Client: What surface does this antibody Fv cover on the putative transcriptional regulator from Gynuella sunshinyii?

Target: MRKQLPDNIHLNIFPLPPVLSQQQFSEYVGVSSDTVRGWVEQRTLPTIKIGRQRYINIVGLTDALNNGKSRFCKGDYKS

Starting design: VH: QVQLQESGPGLVKPSETLSLTCSVSGGSIRDYRWTWIRQPPGKGLEWVGYIYYSGTAEYNPSLKSRITISVAPSKNHFSLELTSMTAADTAVYYCARPKAPLTGGLEYWGQGTLVTVSS VL: DIVMTQSPVSLPVTPGEPASISCNSSQSLFGYFNLNYLDWYLQKPGQSPKLMIYLASNRAFGVPDRFSGSGSGTDFTLKISRVEAEDVGVYYCMQSVEPPYTFGPGTRVDIK

This is the structural model for those sequences.
């Protein structure tokens, strides 16, 4: 059987909250929070706005990964 | 500061089982791929496998039938058992932790423990 | 398994001069979030490996800015802009895009 997800993403191995702050997400991925902010501003990742803050939409991200999305590009999540 | 320390025997007889423990201090044994690496004397590095605290593990296929990695969260330890040891298994064994949960870049390493297989 | 190769095998250097090490993989290391899951380690004599560069181009904590990583896909380079005596050792690349994680065979950097 072909593996659907690369090992460097282990969302199915331990539970994550359905949303994460940009800081929390940067800590899980191992990049700077400025990098994650850039991804959010460029609509590279699925996000959800709760109040005035944008959070990483872990449910949307997991769905994309499970459907085989491996490249996340600027503007992929434009509304 | 997160620190890792390997412990276990330095000498193992052929066909016997190696058992190593990595003690983790300065941090919790959660949310990471807790990793074993080995290095035969004078040779390169070989990834042995990793475990999440949940018990889910990945093993190098070259060792898969002989290896068990386990975690003891209450003791903040994880362990390696490698059965049917041969001279080819003589190596320095390192435990390591990645920089972040979703990346494999190994930022924290133990000092390593030499395991010699000899009769 | 993803096969990792490195060149050169041995790199004699003069302090103050630049150095460059290549790492190649048999498959693309490009993974999620447009990141390349390629890491570089330095192992000094008698020591554990030390993470130098992660995700192809990010310097690890405490690594001097004379070290830089570049590349994507299957071709990666570690550069030292001005080699110092403390940079001597064996440099390994490692892929962490899929198990089994695999290391390159190493490049020995020594002072001439």
């Amino acid at each position: 059987m072909r593996k659907q997800l690369p090992d460097n993403i282990h969302l199915n191995i331990f539970p994550l909250p359905p949303v994460l702050s940009q800081q929390q997400f940067s800590e899980y991925v191992g990049v700077s929070s400025d990098t994650v902010r850039g991804w959010v501003e460029q609509r590279t990742l699925p996000t959800i706005k709760i109040g005035r803050q944008r959070y990483i939409n872990i449910v949307g991200l997991t769905d994309a990964l499970n459907n085989g999305k491996s490249r996340f590009c600027k503007g992929d999540y434009k509304s | 500061q997160v620190q890792l320390q390997e412990s276990g025997p330095g000498l193992v007889k052929p066909s016997e089982t190696l058992s190593l423990t990595c003690s983790v201090s300065g941090g919790s044994i959660r949310d990471y791929r807790w990793t074993w690496i080995r290095q035969p004397p004078g040779k390169g590095l070989e990834w042995v496998g990793y475990i999440y605290y949940s018990g889910t593990a990945e093993y190098n296929p070259s060792l898969k039938s002989r290896i068990t990695i386990s975690v003891a969260p209450s003791k903040n330890h994880f362990s390696l058992e490698l059965t049917s040891m041969t001279a080819a298994d003589t190596a320095v064994y390192y435990c390591a932790r990645p920089k972040a949960p979703l990346t494999g870049g190994l930022e924290y390493w133990g000092q390593g423990t030499l395991v010699t297989v000899s009769s | 398994d993803i096969v990792m190769t490195q060149s050169p095998v041995s790199l004699p250097v003069t302090p103050g001069e630049p150095a460059s090490i290549s790492c190649n993989s048999s498959q693309s290391l490009f993974g999620y979030f447009n990141l390349n899951y390629l890491d570089w380690y330095l192992q000094k004599p008698g020591q554990s490996p030390k993470l130098m560069i992660y995700l192809a181009s990010n310097r690890a904590f405490g690594v001097p800015d004379r070290f830089s990583g570049s590349g994507s896909g299957t071709d990666f380079t570690l550069k030292i802009s001005r080699v110092e005596a403390e940079d001597v050792g064996v440099y390994y690349c490692m892929q962490s895009v899929e198990p089994p994680y695999t290391f390159g065979p190493g490049t020995r950097v020594d002072i001439k």

Consultant: It covers a loop bearing D7 and N8, a hydrophobic patch around F25, Y28, V29 and W39, and the stretch around F72. Binder residues carry VH or VL, others are the target's, and numbering is sequential along each chain. All structures and binding effects are model predictions, so experiments could disagree.

Client: VH R33 salt-bridges D7, VL Y101 hydrogen-bonds it, and VL L55 grazes V29 to V31. What about VH R33K with VL L55S and Y101P?

Consultant: Predicted binding is reduced, with no reliable pose. Proline cannot replace tyrosine's hydrogen bond, which may contribute.

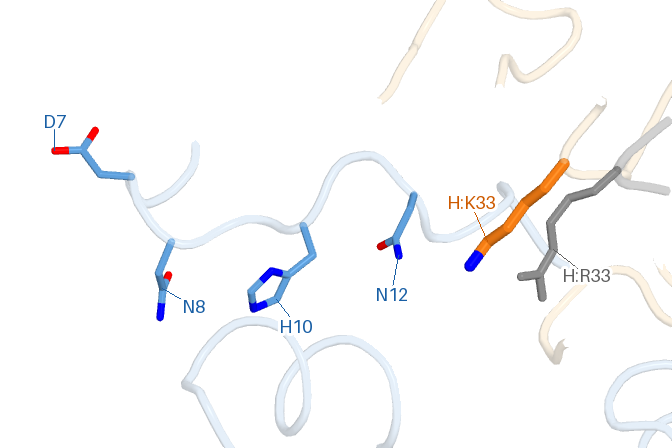
VH R33K near D7 and N8, with the old side chain gray, the new orange and target residues blue. In every panel, a dashed line is a polar contact in that particular model; a bond that most other predictions lack is treated as absent in the text.

Client: Suppose VH R33K comes with VH L102W and VL N34G? The leucine rests against Y28 and V29; the asparagine hydrogen-bonds F72's backbone.

Consultant: Predicted binding is improved, making this the running best. VH K33 keeps the salt bridge, VL G34 loses contact, and VH W102 also reaches N8, L16 and F25. The larger ring plausibly fills the hydrophobic patch better, though no swap is isolated.

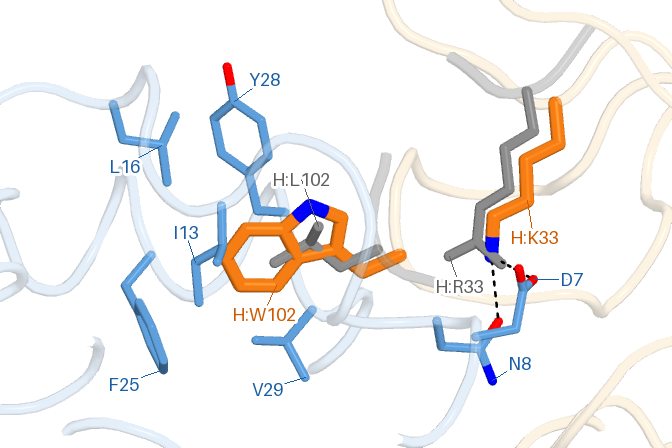
VH L102W and R33K with D7, N8, F25 and Y28.

Client: What about changing that tryptophan, VH W102K, plus VL Y37S, where tyrosine lies against N8?

Consultant: This mutant is predicted to bind far more weakly and has no dependable pose. Burying a charge among hydrophobic residues is probably costly.

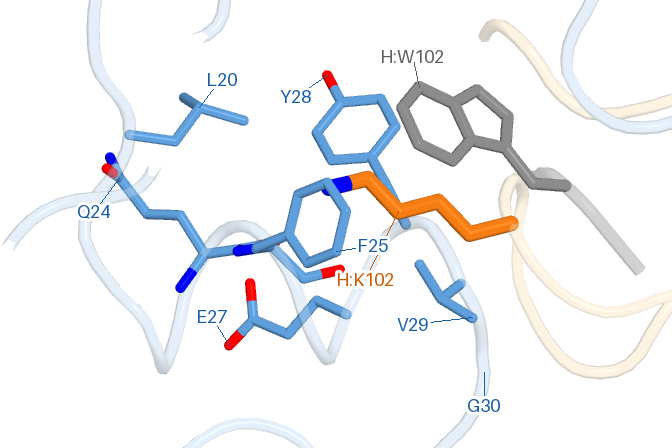
VH W102K overlaid near F25, Y28 and V29.

Client: And reverting VH K33R and W102L, at D7 and the patch, while adding VH Y52F, now without steady contact?

Consultant: Predicted binding is weaker, and placement is uncertain. Leucine presumably fills less of the patch.

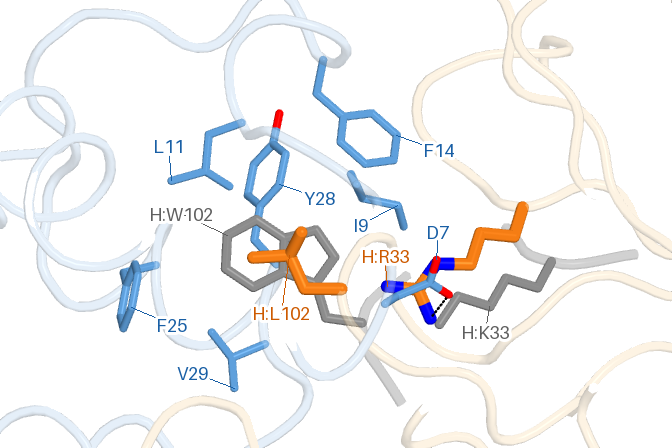
VH W102L and K33R with D7, F25 and Y28.

Client: What if VH K33R, at D7 and N8, is paired with VL G31H, where glycine has no lasting contact?

Consultant: Expect a large loss of affinity, with no settled pose. Arginine fits the starting design, so I suspect the histidine crowds its loop.

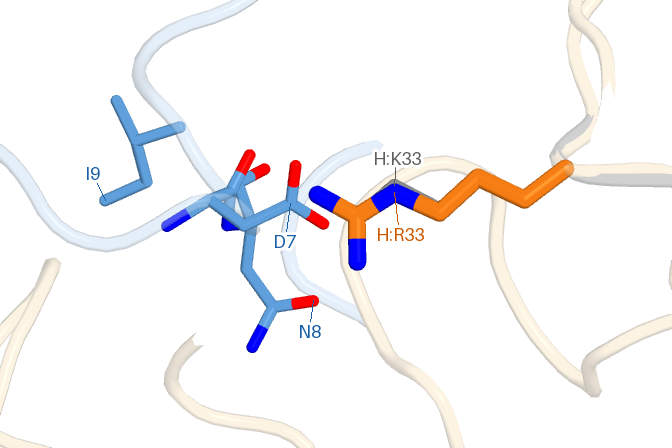
VH K33R overlaid near D7 and N8.

Client: How about VL Y54F, L55G and V97E? The first two brush G30; the valine skims P6 and N8.

Consultant: Predicted binding is sharply reduced, without a trustworthy pose. Such light contacts explain little, though glutamate might repel nearby D7.

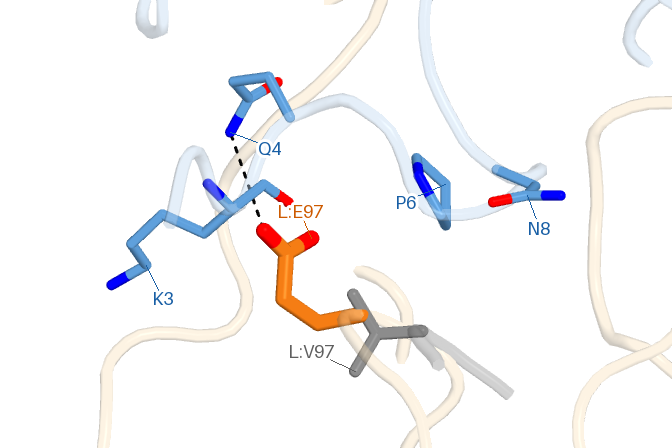
VL V97E near P6 and N8.

Client: VH T103 grazes N8, Y28 and V29, VL Y37 meets N8, and VL G31 sits free. What of VH T103L with VL G31A and Y37F?

Consultant: They are expected to reduce affinity greatly, leaving the pose unresolved. Possibly even alanine strains a loop that needs glycine.

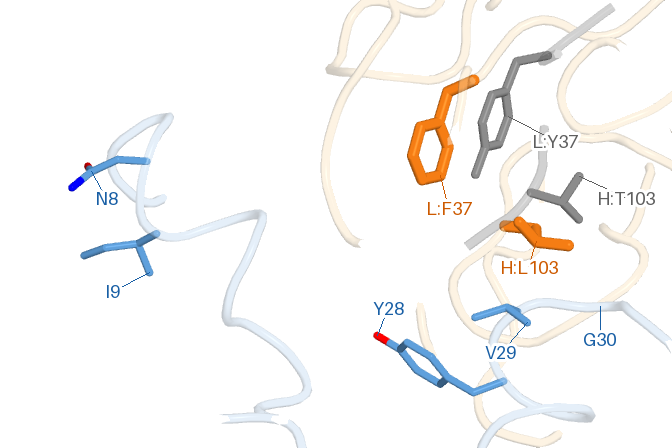
VH T103L and VL Y37F near N8, Y28 and V29.

Client: And VH P101W with W102N, where both original residues lean on Y28?

Consultant: Predicted binding is much weaker, and no clear pose emerges. Asparagine likely leaves the patch underfilled, while losing proline may loosen the loop.

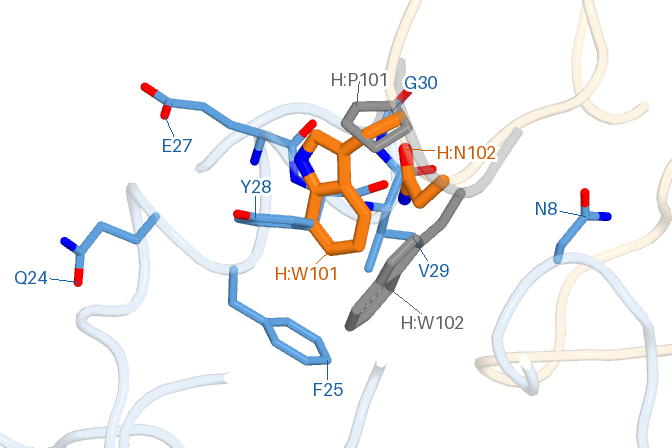
VH W102N and P101W overlaid near F25 and Y28.

Client: VH D31 brushes Y28, VH Y52 lacks steady contact, and VL F30 rests on R71. How do VH D31Y, VH Y52I and VL F30M fare?

Consultant: The mutant is predicted to bind much more weakly, with uncertain placement. The contacts don't explain why.

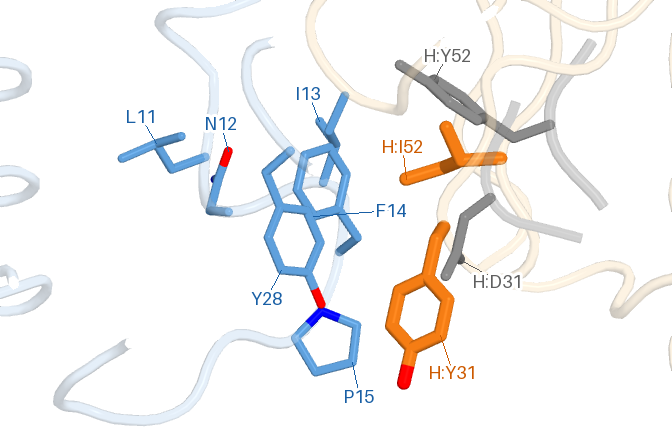
VH D31Y and Y52I near I13, F14 and Y28.

Client: What about VL G31D, at that free glycine, with VL L35F, whose leucine nestles against V31 and W39?

Consultant: Predicted binding is greatly reduced, with no credible pose. Phenylalanine may be too bulky there, or the glycine may be needed.

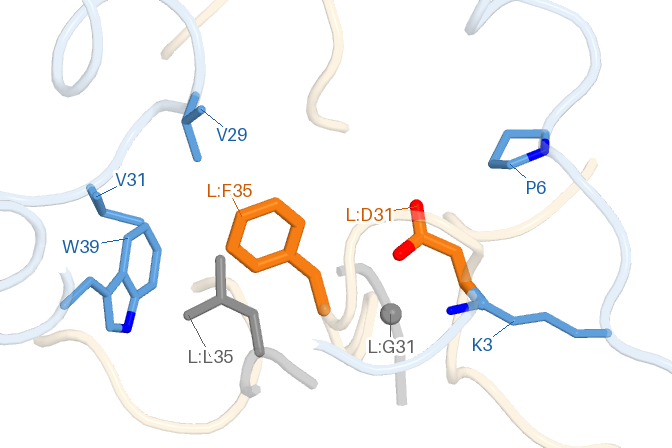
VL L35F and G31D near P6, V31 and W39.

Client: VL Y32 touches L5, P6, I9, L65, S70 and F72, while VL L55 only skims V29 to V31. What do VL Y32V and L55F do?

Consultant: Together they are expected to enhance affinity, and both join the running best. VL V32 keeps P6 and F72 and forms a backbone hydrogen bond with F72, while VL F55 settles against G30 and V31. Perhaps valine lets the backbone approach while the new ring covers more surface.

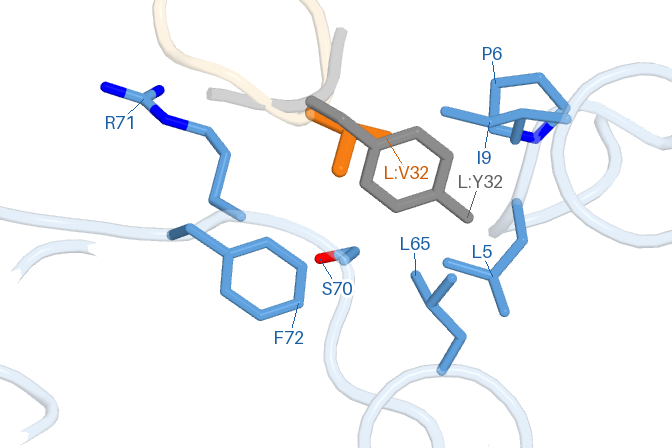
VL Y32V with P6, S70 and F72.

Client: VH K33 now just grazes N8, VH E58 sits near like-charged D7, and VL L35 still meets V31 and W39. What about VH K33L, VH E58I and VL L35Y?

Consultant: Predicted binding is far weaker, with no stable placement. Any relief of repulsion may be outweighed by crowding at W39 or lost polarity near N8.

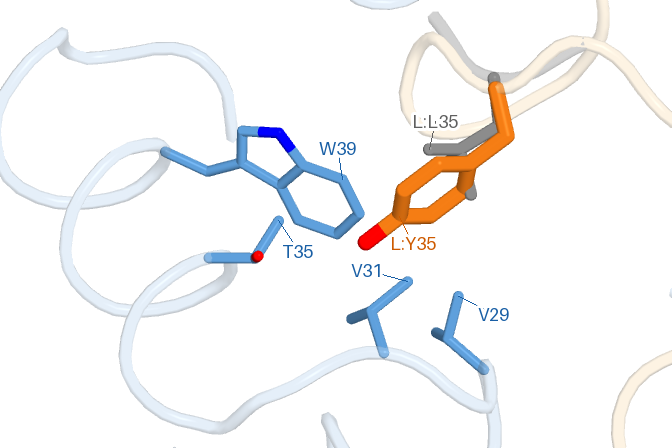
VL L35Y overlaid near V31 and W39.

Client: VL F33 lies among I9, F25, V29, W39 and L45, VH A100 skims E27 to G30, and VL Y101 currently lacks steady contact. What of VH A100Q with VL F33L and Y101V?

Consultant: They are expected to reduce affinity substantially, and the pose is unreliable. Leucine probably underfills the pocket that phenylalanine occupies.

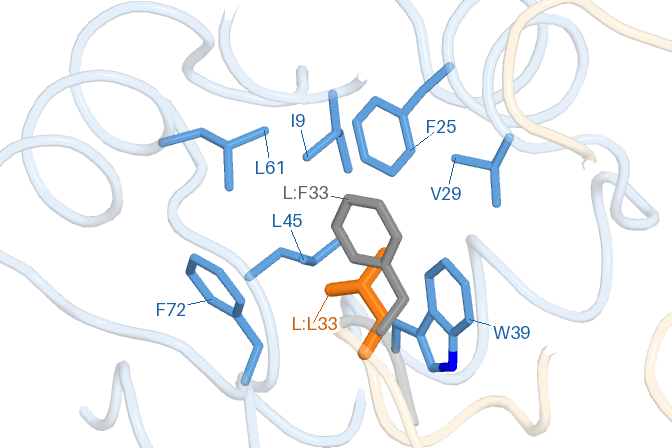
VL F33L overlaid among F25, V29 and W39.

Client: And VH S54E and G105S, neither at a steady contact, with VL F30L beside R71?

Consultant: Predicted binding is stronger, so all three enter the running best. VH E54 reaches I13, VL L30 stays on R71, VL V32 gains S70, and VH S105 makes no lasting contact. Extra packing at the edges may help, but the credit cannot be divided.

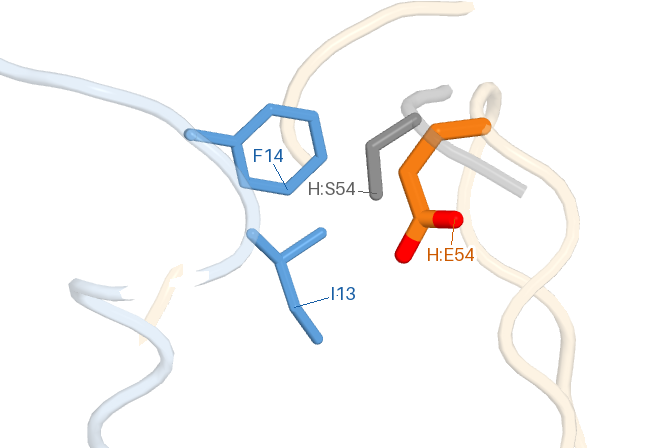
VH S54E near I13 and F14.

Client: What about VH W102V and VL F33I, both in the hydrophobic patch, plus VL Y54S, which brushes G30?

Consultant: This mutant is predicted to bind far more weakly, with no convincing pose. Hydrophobicity alone seems insufficient; ring size and shape probably matter.

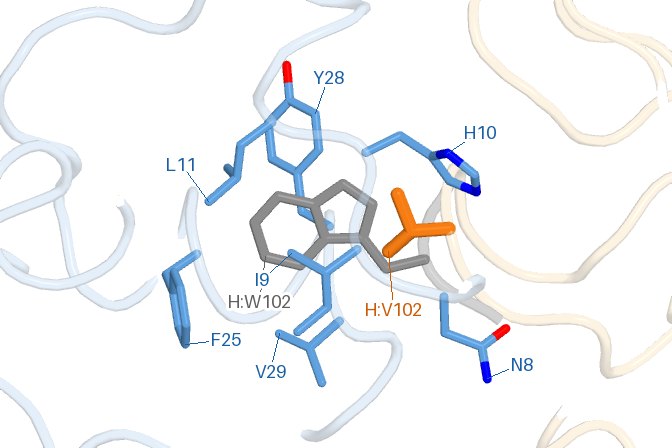
VH W102V overlaid near F25, Y28 and V29.

Client: And VL L35D with Y37F, which contact V31 and W39, and N8, respectively?

Consultant: Predicted binding is strongly reduced, and placement is unclear. Aspartate likely suits those nonpolar neighbors poorly, though the lost hydroxyl could matter too.

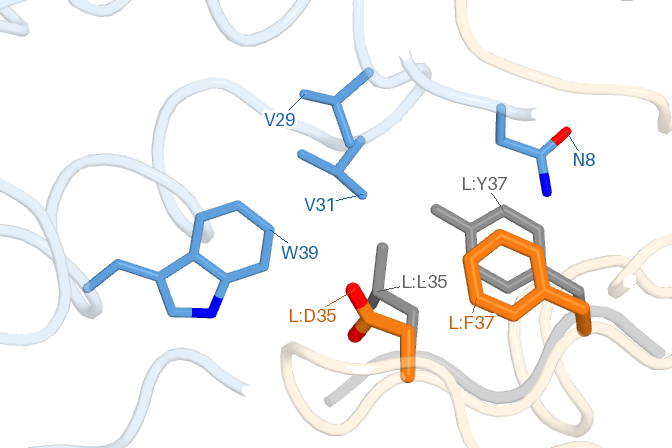
VL L35D and Y37F overlaid near N8, V31 and W39.

Client: VH K33 now hydrogen-bonds N8, VL V32 touches P6, L65, S70 and F72, and VL P99 rests on D7. How about VH K33G with VL V32I and P99Y?

Consultant: Predicted binding is weaker. VL Y99 adds hydrogen bonds to D7 and VL I32 trades L65 for I9, but VH G33 loses N8. The new contacts may not repay the missing lysine.

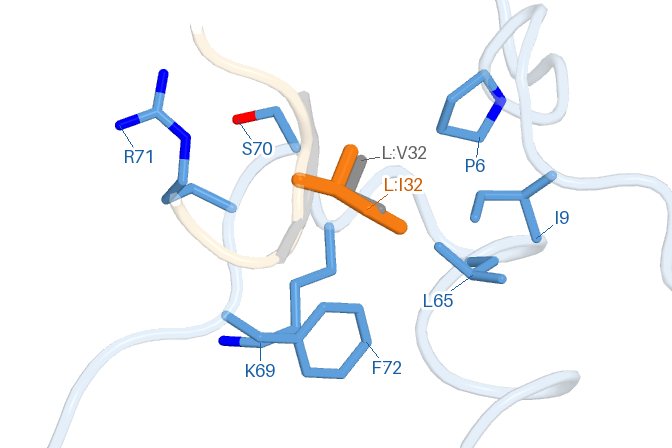
VL V32I with P6, I9 and F72.

Client: What about VH K99E, where lysine grazes G30, with VL L30F, back to phenylalanine at R71?

Consultant: Predicted binding is much weaker, and the pose shifts. Neither new residue holds a contact, VL V32 loses S70 and VL F33 loses F72. Earlier running bests accommodate that phenylalanine, so the charge reversal is the likelier cause.

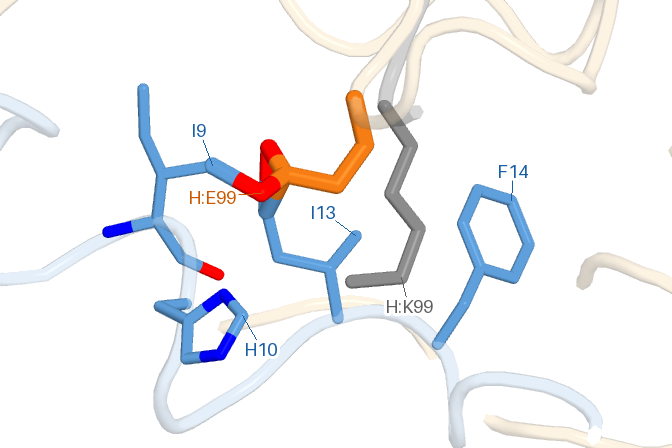
VH K99E near H10, I13 and F14, with the old binder laid onto the new pose.

Client: Which design is best overall?

Consultant: The one carrying VH R33K, S54E, L102W and G105S with VL F30L, Y32V, N34G and L55F. Its predicted binding is far stronger than the start's, with moderate confidence in the interface.

Final design: VH: QVQLQESGPGLVKPSETLSLTCSVSGGSIRDYKWTWIRQPPGKGLEWVGYIYYEGTAEYNPSLKSRITISVAPSKNHFSLELTSMTAADTAVYYCARPKAPWTGSLEYWGQGTLVTVSS VL: DIVMTQSPVSLPVTPGEPASISCNSSQSLLGVFGLNYLDWYLQKPGQSPKLMIYFASNRAFGVPDRFSGSGSGTDFTLKISRVEAEDVGVYYCMQSVEPPYTFGPGTRVDIK

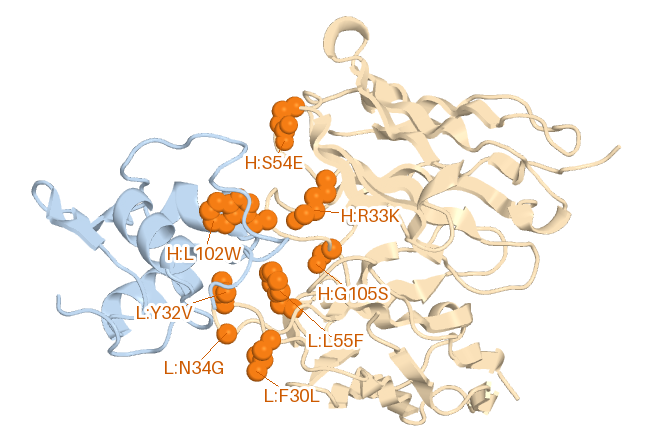
The final complex, target pale blue and binder pale orange, with changed side chains as orange spheres.

Client: So what does this target want?

Consultant: The predictions favor large aromatics, VH W102 and VL F33, on the patch around F25 and V29, with leucine at VL 35 against W39. They favor hydrogen-bonding partners for D7 and N8, namely VH K33, VH Y50 and VL Y101. At the edges they favor compact VL V32 beside F72 and VL F55 over G30 and V31.

They disfavor shrinking the central aromatics, putting charge on the patch, enlarging VL L35, replacing VL G31 or Y37, and reversing the charge of VH K99. Every mutant combines swaps, so each preference remains an inference.